The target is a BC1872 family protein from Brevibacillus, and the sequence shown may be only one domain of it.

Target sequence: MTEQQIIKTLATKVMGWRIDTPYWSKKTVWVKSSTQYDWIENWNPLENIADAWMIVEKFKNGDPILRAKFAVFLPVLIYEIEPKAICEAAMKVVEM

Starting binder sequence: MSEEEKFVKEAKEKAEKYAEAIDAFEERLKELLKNHPDSPEVDYIEGSLKWLRDQKDFLMAVAEAMEKKQKEREKEKQ

Folding the sequences together gives this model.
Amino acid sequence: MTEQQIIKTLATKVMGWRIDTPYWSKKTVWVKSSTQYDWIENWNPLENIADAWMIVEKFKNGDPILRAKFAVFLPVLIYEIEPKAICEAAMKVVEM
Amino acid sequence: MSEEEKFVKEAKEKAEKYAEAIDAFEERLKELLKNHPDSPEVDYIEGSLKWLRDQKDFLMAVAEAMEKKQKEREKEKQ
Repeated sequence: MTEQQIIKTLATKVMGWRIDTPYWSKKTVWVKSSTQYDWIENWNPLENIADAWMIVEKFKNGDPILRAKFAVFLPVLIYEIEPKAICEAAMKVVEM
Repeated sequence: MSEEEKFVKEAKEKAEKYAEAIDAFEERLKELLKNHPDSPEVDYIEGSLKWLRDQKDFLMAVAEAMEKKQKEREKEKQ
């Protein structure tokens, strides 16, 4: 999988966002809600810890079985919980 | 082994890793509070322990709930 494919999978399958390219704009956006849009390049959980932590919080507030599966794949020590490790753990849950 | 049984085993093994880390951090905190009580590391260790305990407790709670339901289903088949 490419990094772009990983980010798209996490945005849609974990965050529940929709991808769209409005025809008045030539740029693709995440549709986060009926009133919230963002350029696709503005979210990169593979490189940015704040973006990656949104995934952690999403699992924490979601289905307890998925939260537990995510926790099994996540590193134990806080200093090992880097953006790529969070994304890898989330991808393992999604690919189940 | 069923996928549910495999997950329960994995969750319990992970919780054991959290328990080991908790023990190590508690020993470090005890030493810091004795020798360097105003060290900024104290706040880091206390924050780490809160995270580790929350993760361990949640994993064990889910694993135990799944295991109990599995045993109840097995008893109903007897």

Every structure and outcome below is a prediction model's view of the interface, not a laboratory measurement.

## Variant 1: Ala21Leu + Glu31Asp

Both mutations fell in the binder's first helix. In the parent, here the starting design, Ala21 lightly met the target's Val76 and Leu77, while Glu31 had no steady contact. Consider the pair together, which was predicted to worsen binding by a wide margin, so the parent stayed. Leu21 did gain firm contact with Val76 and Leu77, but the binder's Leu52 lost its hold on Val76. The bulkier side chain may have crowded its neighbor.

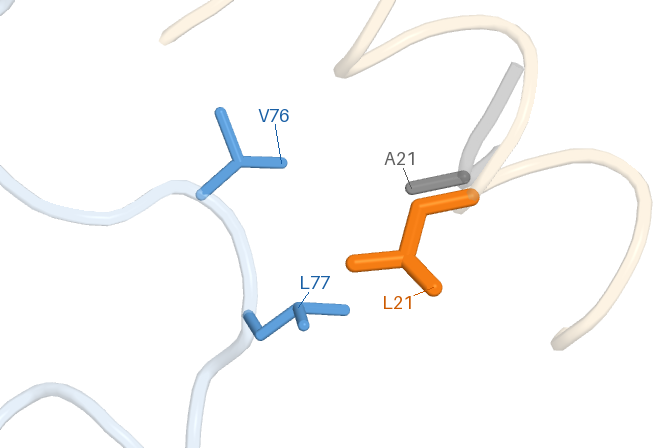
Ala21Leu beside the target's Val76 and Leu77, with the old side chain in gray, the new one in orange and the target in blue. The close-ups each come from a single predicted structure, whose polar contacts are dashed; only those that persist from model to model count as bonds in the text.

## Variant 2: Glu10Lys + Lys14Ser

These first-helix positions both faced the target's Val72. Glu10 met it only lightly; Lys14 lay against Val72 and Val76 and hydrogen-bonded to the backbone of Val72 and Leu74. Our calculations indicated that the double mutation disfavored complex formation, and the parent was kept. Lys10 still made only light contact with Val72. Ser14 touched Val72 alone, without the hydrogen bonds, probably because its side chain is much shorter than lysine's.

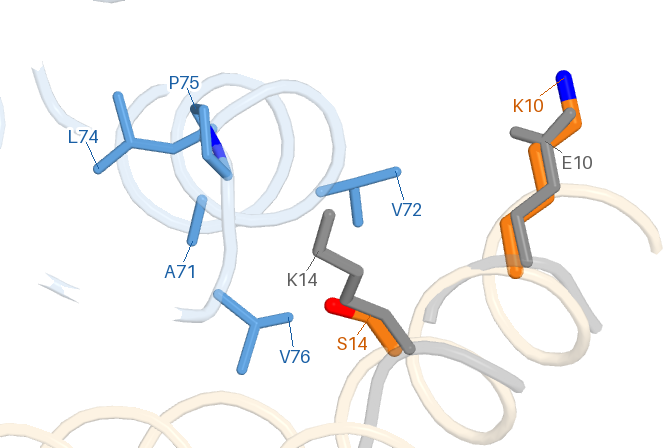
Lys14Ser and Glu10Lys near the target's Ala71, Val72, Leu74, Pro75 and Val76.

## Variant 3: Tyr44His + Leu59Ile

Both residues sat in the second helix. Tyr44 brushed the target's Tyr79, and Leu59 rested on Ala68 and Ala71. Swapping in His44 and Ile59 was predicted to leave a weaker binder, so neither went forward. His44 had no steady contact. Ile59 kept Ala71 but traded Ala68 for Val72, perhaps because its branched side chain filled the space differently from leucine's.

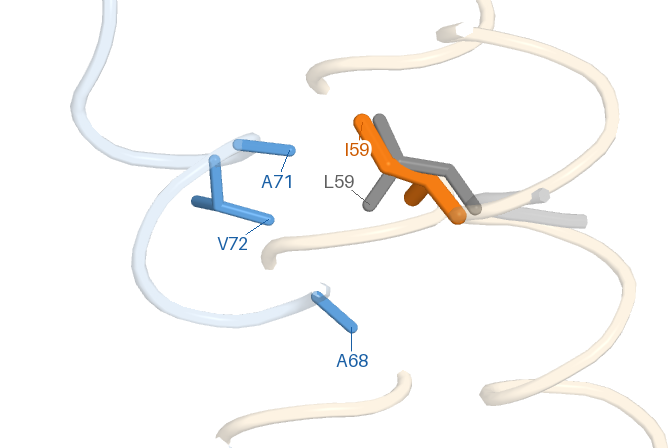
Leu59Ile beside the target's Ala68, Ala71 and Val72.

## Variant 4: Lys14Glu + Ser48His

Lys14 again supplied hydrogen bonds to the backbone of the target's Val72 and Leu74, plus contact with Val72 and Val76. Ser48, in the second helix, grazed Ile78. Against the parent, this variant was predicted to lose on binding by a large margin, and the parent remained. His48 gained contact with Leu77 and Ile78, but Glu14 kept only Val72, and the binder's Phe7 also let go of Val72. Placing a negative charge at this largely greasy patch was a likely cost.

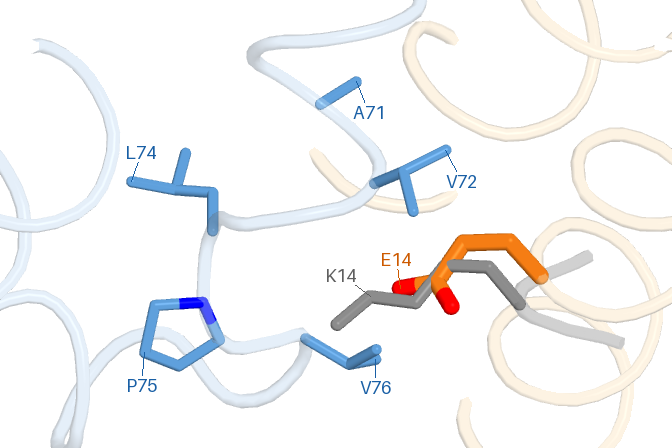
Lys14Glu near the target's Ala71, Val72, Leu74, Pro75 and Val76.

## Variant 5: Phe25Tyr + Leu59Val

Phe25, in the first helix, lightly met the target's Leu77; Leu59 covered Ala68 and Ala71. Consider these two changes, which were predicted to worsen binding, leaving the parent in place. Tyr25 met Leu77 more firmly, the binder's Tyr18 gained a hydrogen bond to the backbone of Ala71, and its Tyr44 settled on Ile78. Val59, however, touched only Val72. The shorter side chain may have given up useful coverage of the two alanines.

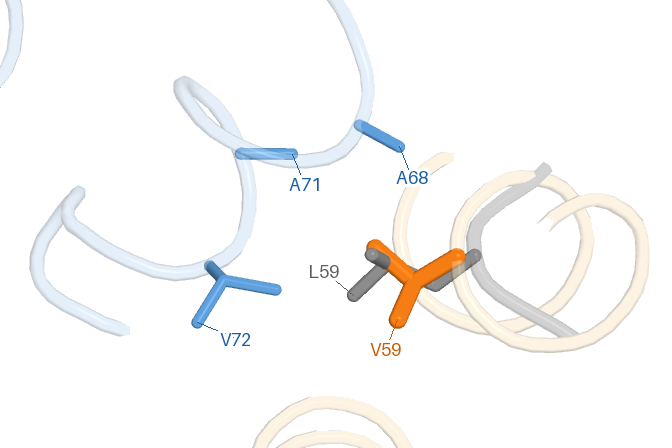
Leu59Val beside the target's Ala68, Ala71 and Val72.

## Variant 6: Phe7Trp + Leu52Ala

Phe7, in the first helix, lay against the target's Ala68, Lys69 and Val72. Leu52, in the second, covered Val76. Our calculations indicated that the pair strongly disfavored complex formation, and the parent was retained. Trp7 kept Lys69 and Val72 but lost Ala68, while Ala52 had no steady contact. The binder's Tyr44 gained Ile78. Cutting leucine down to alanine probably left Val76 less well covered, though Trp7 may also have contributed.

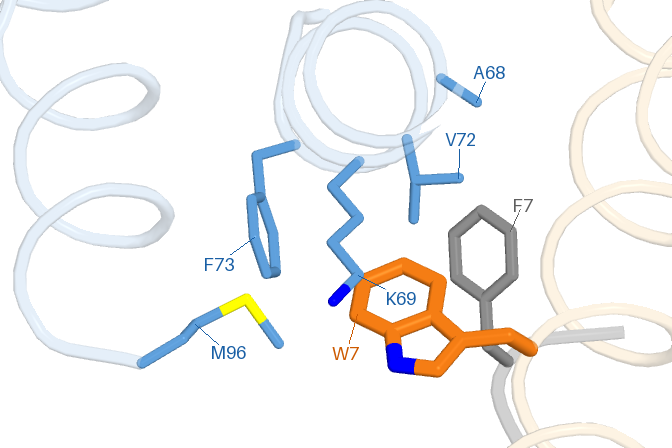
Phe7Trp near the target's Ala68, Lys69, Val72, Phe73 and Met96.

## Variant 7: Lys14Val + Leu52His

Lys14 still held the backbone of the target's Val72 and Leu74 and touched Val72 and Val76; Leu52 still covered Val76. Swapping in Val14 and His52 was predicted to leave a stronger binder, so both mutations were carried into a new parent. Val14 kept only Val72. His52 lay against Val76 and Ile78 and hydrogen-bonded to the backbone of both. The binder's Glu10 and Lys17 also gained contact with Val72 and Val76, respectively. A greasy residue at 14 and a polar ring at 52 plausibly suited this surface, but their effects were not separated.

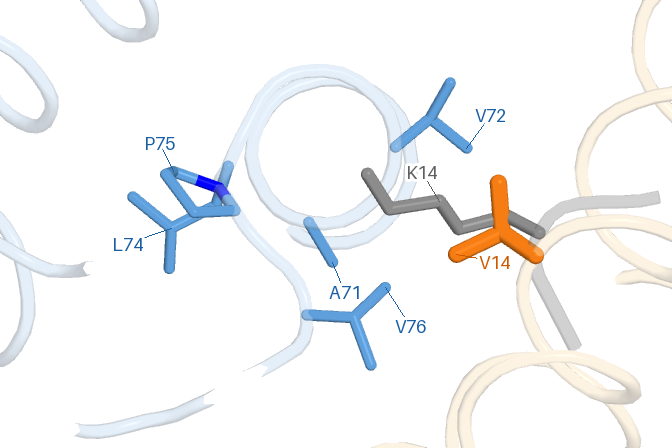
Lys14Val near the target's Ala71, Val72, Leu74, Pro75 and Val76.

## Variant 8: Tyr44Phe + Phe58Glu

In the second helix, Tyr44 lightly met the target's Ile78 and Tyr79, while Phe58 covered Pro64, Arg67 and Ala68. Against the parent, the variant was predicted to lose on binding by a wide margin and was not kept. Phe44 had no steady contact. Glu58 formed a salt bridge with Arg67 but lost Pro64 and Ala68. The binder's Val62 gained Pro64 and Ile65, yet Glu10, Trp51 and His52 each lost a contact. One salt bridge probably did not repay the lost greasy, aromatic surface.

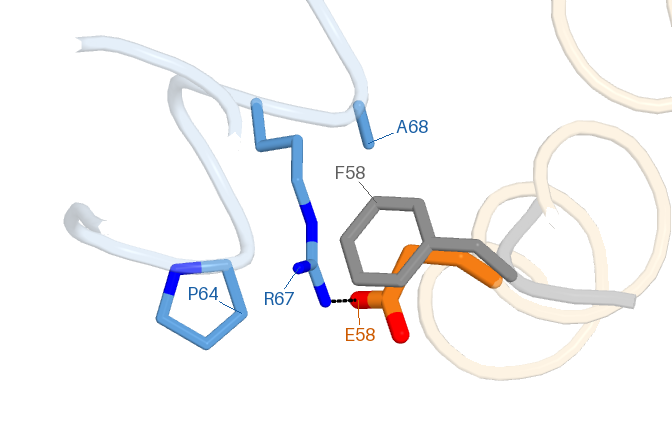
Phe58Glu beside the target's Pro64, Arg67 and Ala68.

## Variant 9: Tyr18Met + Ser48Trp

Tyr18, in the first helix, lay against the target's Val76, and Ser48, in the second, grazed Ile78. Consider this pair, which was predicted to worsen binding severely; the parent was unchanged. The model could not place the variant reliably against the target, so there were no new contacts to interpret and no clear way to assign blame.

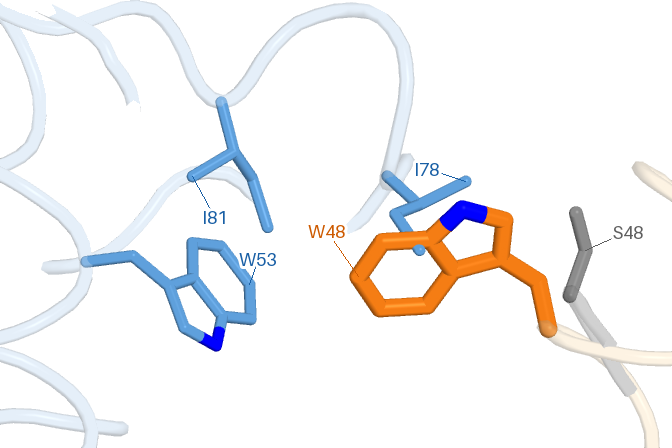
Ser48Trp near the target's Trp53, Ile78 and Ile81, with the variant laid onto the earlier design's pose.

## Variant 10: Ala11Gln + Gln55Asn

Ala11, in the first helix, lightly met the target's Val72. Gln55, in the second, made light contact with Arg67, Ala71 and Leu74. Our calculations indicated that the double mutation strongly disfavored complex formation, so the parent stood. Gln11 lightly met Ala68 and Val72, while Asn55 reached only Arg67. The binder's Phe7 and Glu10 both lost Val72, and His52 lost its hydrogen bond to the backbone of Ile78. Those losses fit the result better than the small changes at the mutated positions.

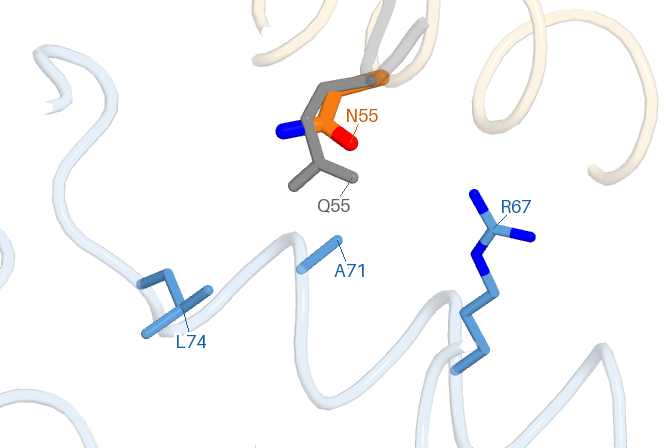
Gln55Asn near the target's Arg67, Ala71 and Leu74.

## Variant 11: Phe7Leu + Tyr18Asn

Both positions were in the first helix. Phe7 covered the target's Ala68, Lys69 and Val72; Tyr18 covered Val76. Swapping in Leu7 and Asn18 was predicted to leave a stronger binder, and both mutations entered the new parent. Leu7 kept Ala68 and Lys69, while Asn18 only grazed Val76. The binder's His52 gained Leu77 but gave up its contact and hydrogen bond at Val76, and Val62 loosened from Ala68. With more contacts lost than gained, the listed contacts do not explain the improvement.

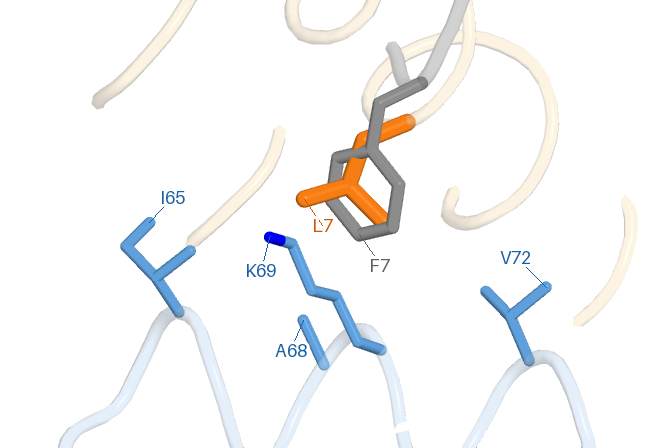
Phe7Leu near the target's Ile65, Ala68, Lys69 and Val72.

## Variant 12: Leu7Glu + Glu10Leu

Leu7 now rested on the target's Ala68 and Lys69, and Glu10 on Val72. Against the parent, exchanging the character of these two positions was predicted to lose on binding by a large margin, so the parent stayed. The model gave no trustworthy placement for either new side chain. Losing the greasy residue at 7 may have hurt, but the change at 10 could equally have mattered.

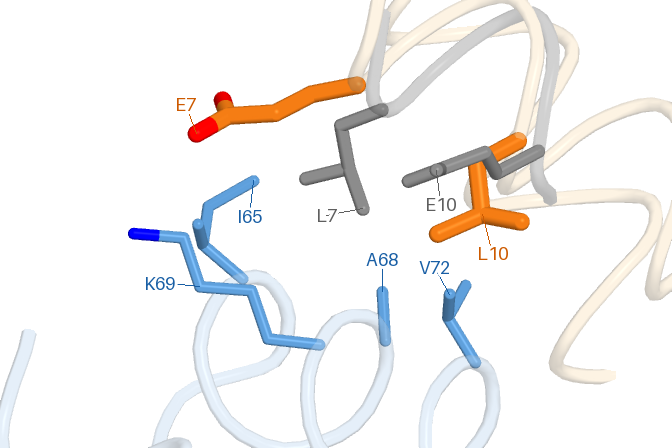
Leu7Glu and Glu10Leu near the target's Ile65, Ala68, Lys69 and Val72, with the variant laid onto the earlier design's pose.

## Variant 13: Ala11Ile + Ser48Thr

Ala11 lightly met the target's Val72, and Ser48 lightly met Ile78. Consider these two modest enlargements, which were predicted to leave binding about the same; the parent was kept. Ile11 settled on Ala68 and Thr48 on Ile78. In exchange, the binder's Leu7 lost Ala68, Trp51 lost Leu74, and His52 lost its hydrogen bond to the backbone of Ile78. The gains and losses may have roughly cancelled.

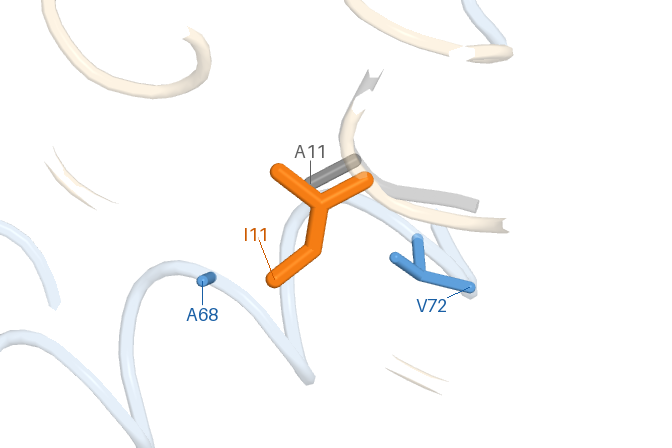
Ala11Ile beside the target's Ala68 and Val72.

## Variant 14: Leu7Val + Glu10Lys

Leu7 lay against the target's Ala68 and Lys69, and Glu10 against Val72. Our calculations indicated that this pair strongly disfavored complex formation, and neither mutation was adopted. Lys10 kept Val72, but Val7 made only slight contact with Lys69. Valine's shorter side chain probably covered less of the surface, although the reversed charge at 10 may have contributed.

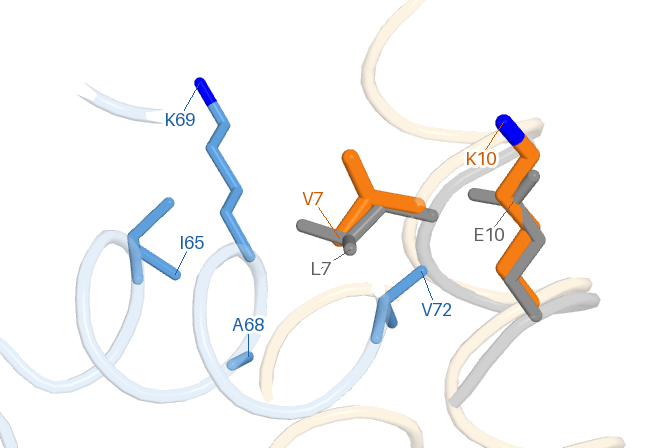
Leu7Val and Glu10Lys near the target's Ile65, Ala68, Lys69 and Val72.

## Variant 15: Leu7Lys + Trp51Phe

Leu7 covered the target's Ala68 and Lys69. Trp51, in the second helix, had the broadest reach of any binder residue, touching Trp53, Val56, Leu74, Ile78 and Ile81. Swapping in Lys7 and Phe51 was predicted to leave a much weaker binder, so the parent held. No dependable placement emerged. Lys7 would have set a positive charge near the target's own Lys69, and Phe51 offered a smaller ring; either could have hurt.

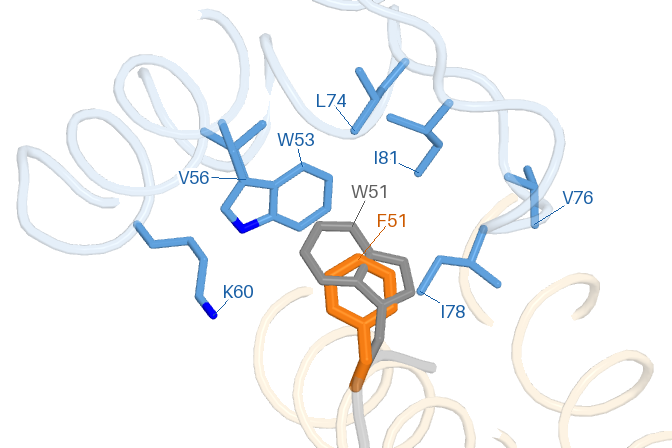
Trp51Phe near the target's Trp53, Val56, Lys60, Leu74, Val76, Ile78 and Ile81, with the variant laid onto the earlier design's pose.

## Variant 16: Glu10Arg + Phe58Arg

Glu10 touched the target's Val72, and Phe58 covered Pro64, Arg67 and Ala68. Against the parent, the two arginines were predicted to lose on binding by a wide margin, and the parent was retained. The model settled on no reliable arrangement. Arg58 would have brought a positive charge toward the target's Arg67, a plausible source of repulsion, but Glu10Arg was not tested apart from it.

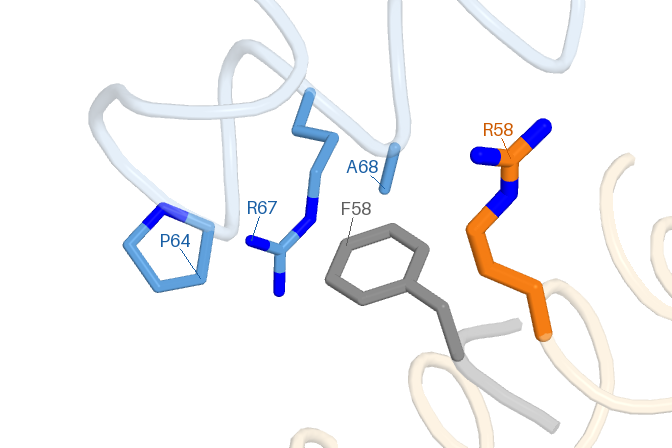
Phe58Arg beside the target's Pro64, Arg67 and Ala68.

## Variant 17: Leu7Trp + Leu59Ala

Leu7 rested on the target's Ala68 and Lys69, and Leu59 on Ala68 and Ala71. Consider the pair, which was predicted to worsen binding greatly, leaving the parent unchanged. Neither new residue could be placed with confidence. Trp7 was much bulkier and Ala59 much smaller than leucine, so a poorer fit was likely, but its source was unclear.

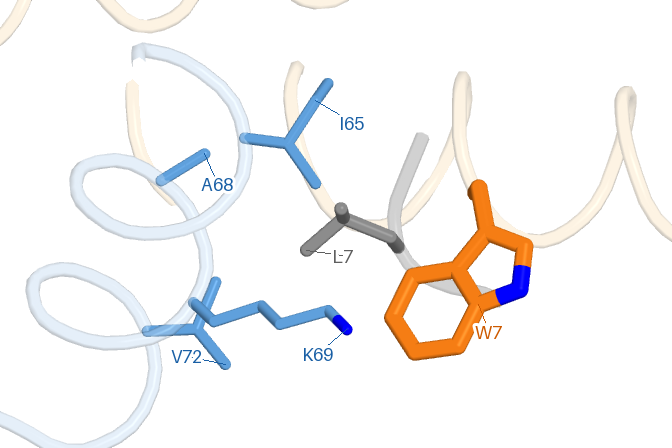
Leu7Trp near the target's Ile65, Ala68, Lys69 and Val72, with the variant laid onto the earlier design's pose.

## Variant 18: Phe58Leu + Val62Phe

Phe58 covered the target's Pro64, Arg67 and Ala68; Val62, also in the second helix, lightly met Pro64, Ile65 and Ala68. Our calculations indicated that moving the aromatic ring from 58 to 62 disfavored complex formation, so the parent stayed. Leu58 kept only Arg67. Phe62 gained firmer contact with Ile65 and Ala68, but the binder's Met66 lost Ile65. The ring at 62 apparently did not replace the one at 58.

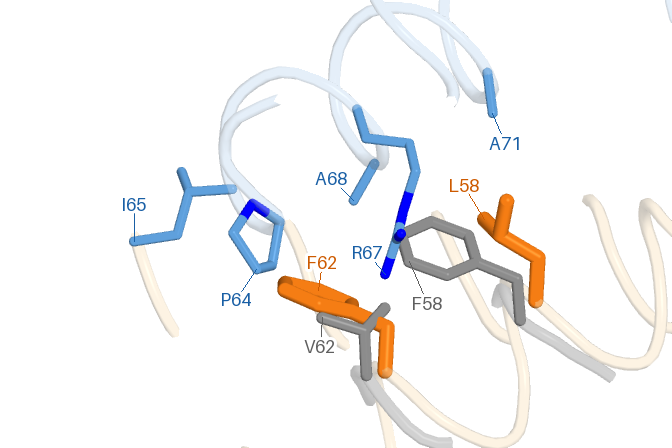
Phe58Leu and Val62Phe near the target's Pro64, Ile65, Arg67, Ala68 and Ala71.

## The overall best

The best design was the parent established by variant 11. It carried Phe7Leu + Lys14Val + Tyr18Asn + Leu52His and was predicted to bind better than the starting design.

Final binder sequence: MSEEEKLVKEAKEVAEKNAEAIDAFEERLKELLKNHPDSPEVDYIEGSLKWHRDQKDFLMAVAEAMEKKQKEREKEKQ

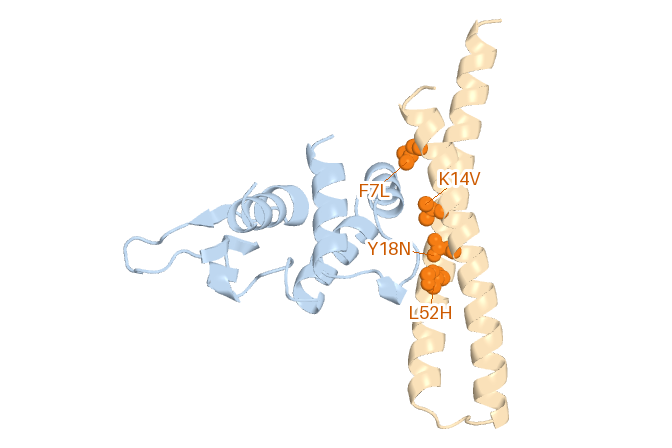
The whole final complex, with the target in pale blue, the binder in pale orange and the side chains that differ from the start as orange spheres.

## What this target wants from a binder

The predictions favor a two-helix surface that is mostly greasy, with a few well-placed polar groups. Every variant changed two residues, so each lesson about a single position is tentative.

In the second helix, the predictions favor keeping Trp51 over the target's Trp53, Val56, Leu74, Ile78 and Ile81, and Phe58 over Pro64, Arg67 and Ala68. Glutamate, arginine and leucine at 58 all appeared in losing pairs, even when glutamate gained a salt bridge. Leu59 suits Ala68 and Ala71; isoleucine, valine and alanine there all accompanied losses. His52 can combine contact with Leu77 and Ile78 with a hydrogen bond to the backbone of Ile78.

In the first helix, medium-sized, greasy Leu7 is favored against Ala68 and Lys69. Valine, tryptophan and charged replacements all came in losing pairs. Val14 is favored against Val72, where serine and glutamate fared worse than the original lysine. Glu10 is best left alone: lysine, arginine and leucine there never accompanied a gain. Asn18 came with an improvement, though its contacts do not show why.

The main things to avoid are charges replacing greasy contacts, shortened side chains at 7 and 59, and added bulk that costs neighboring residues their hold. A new contact is not enough by itself; several losing variants gained one while losing others nearby.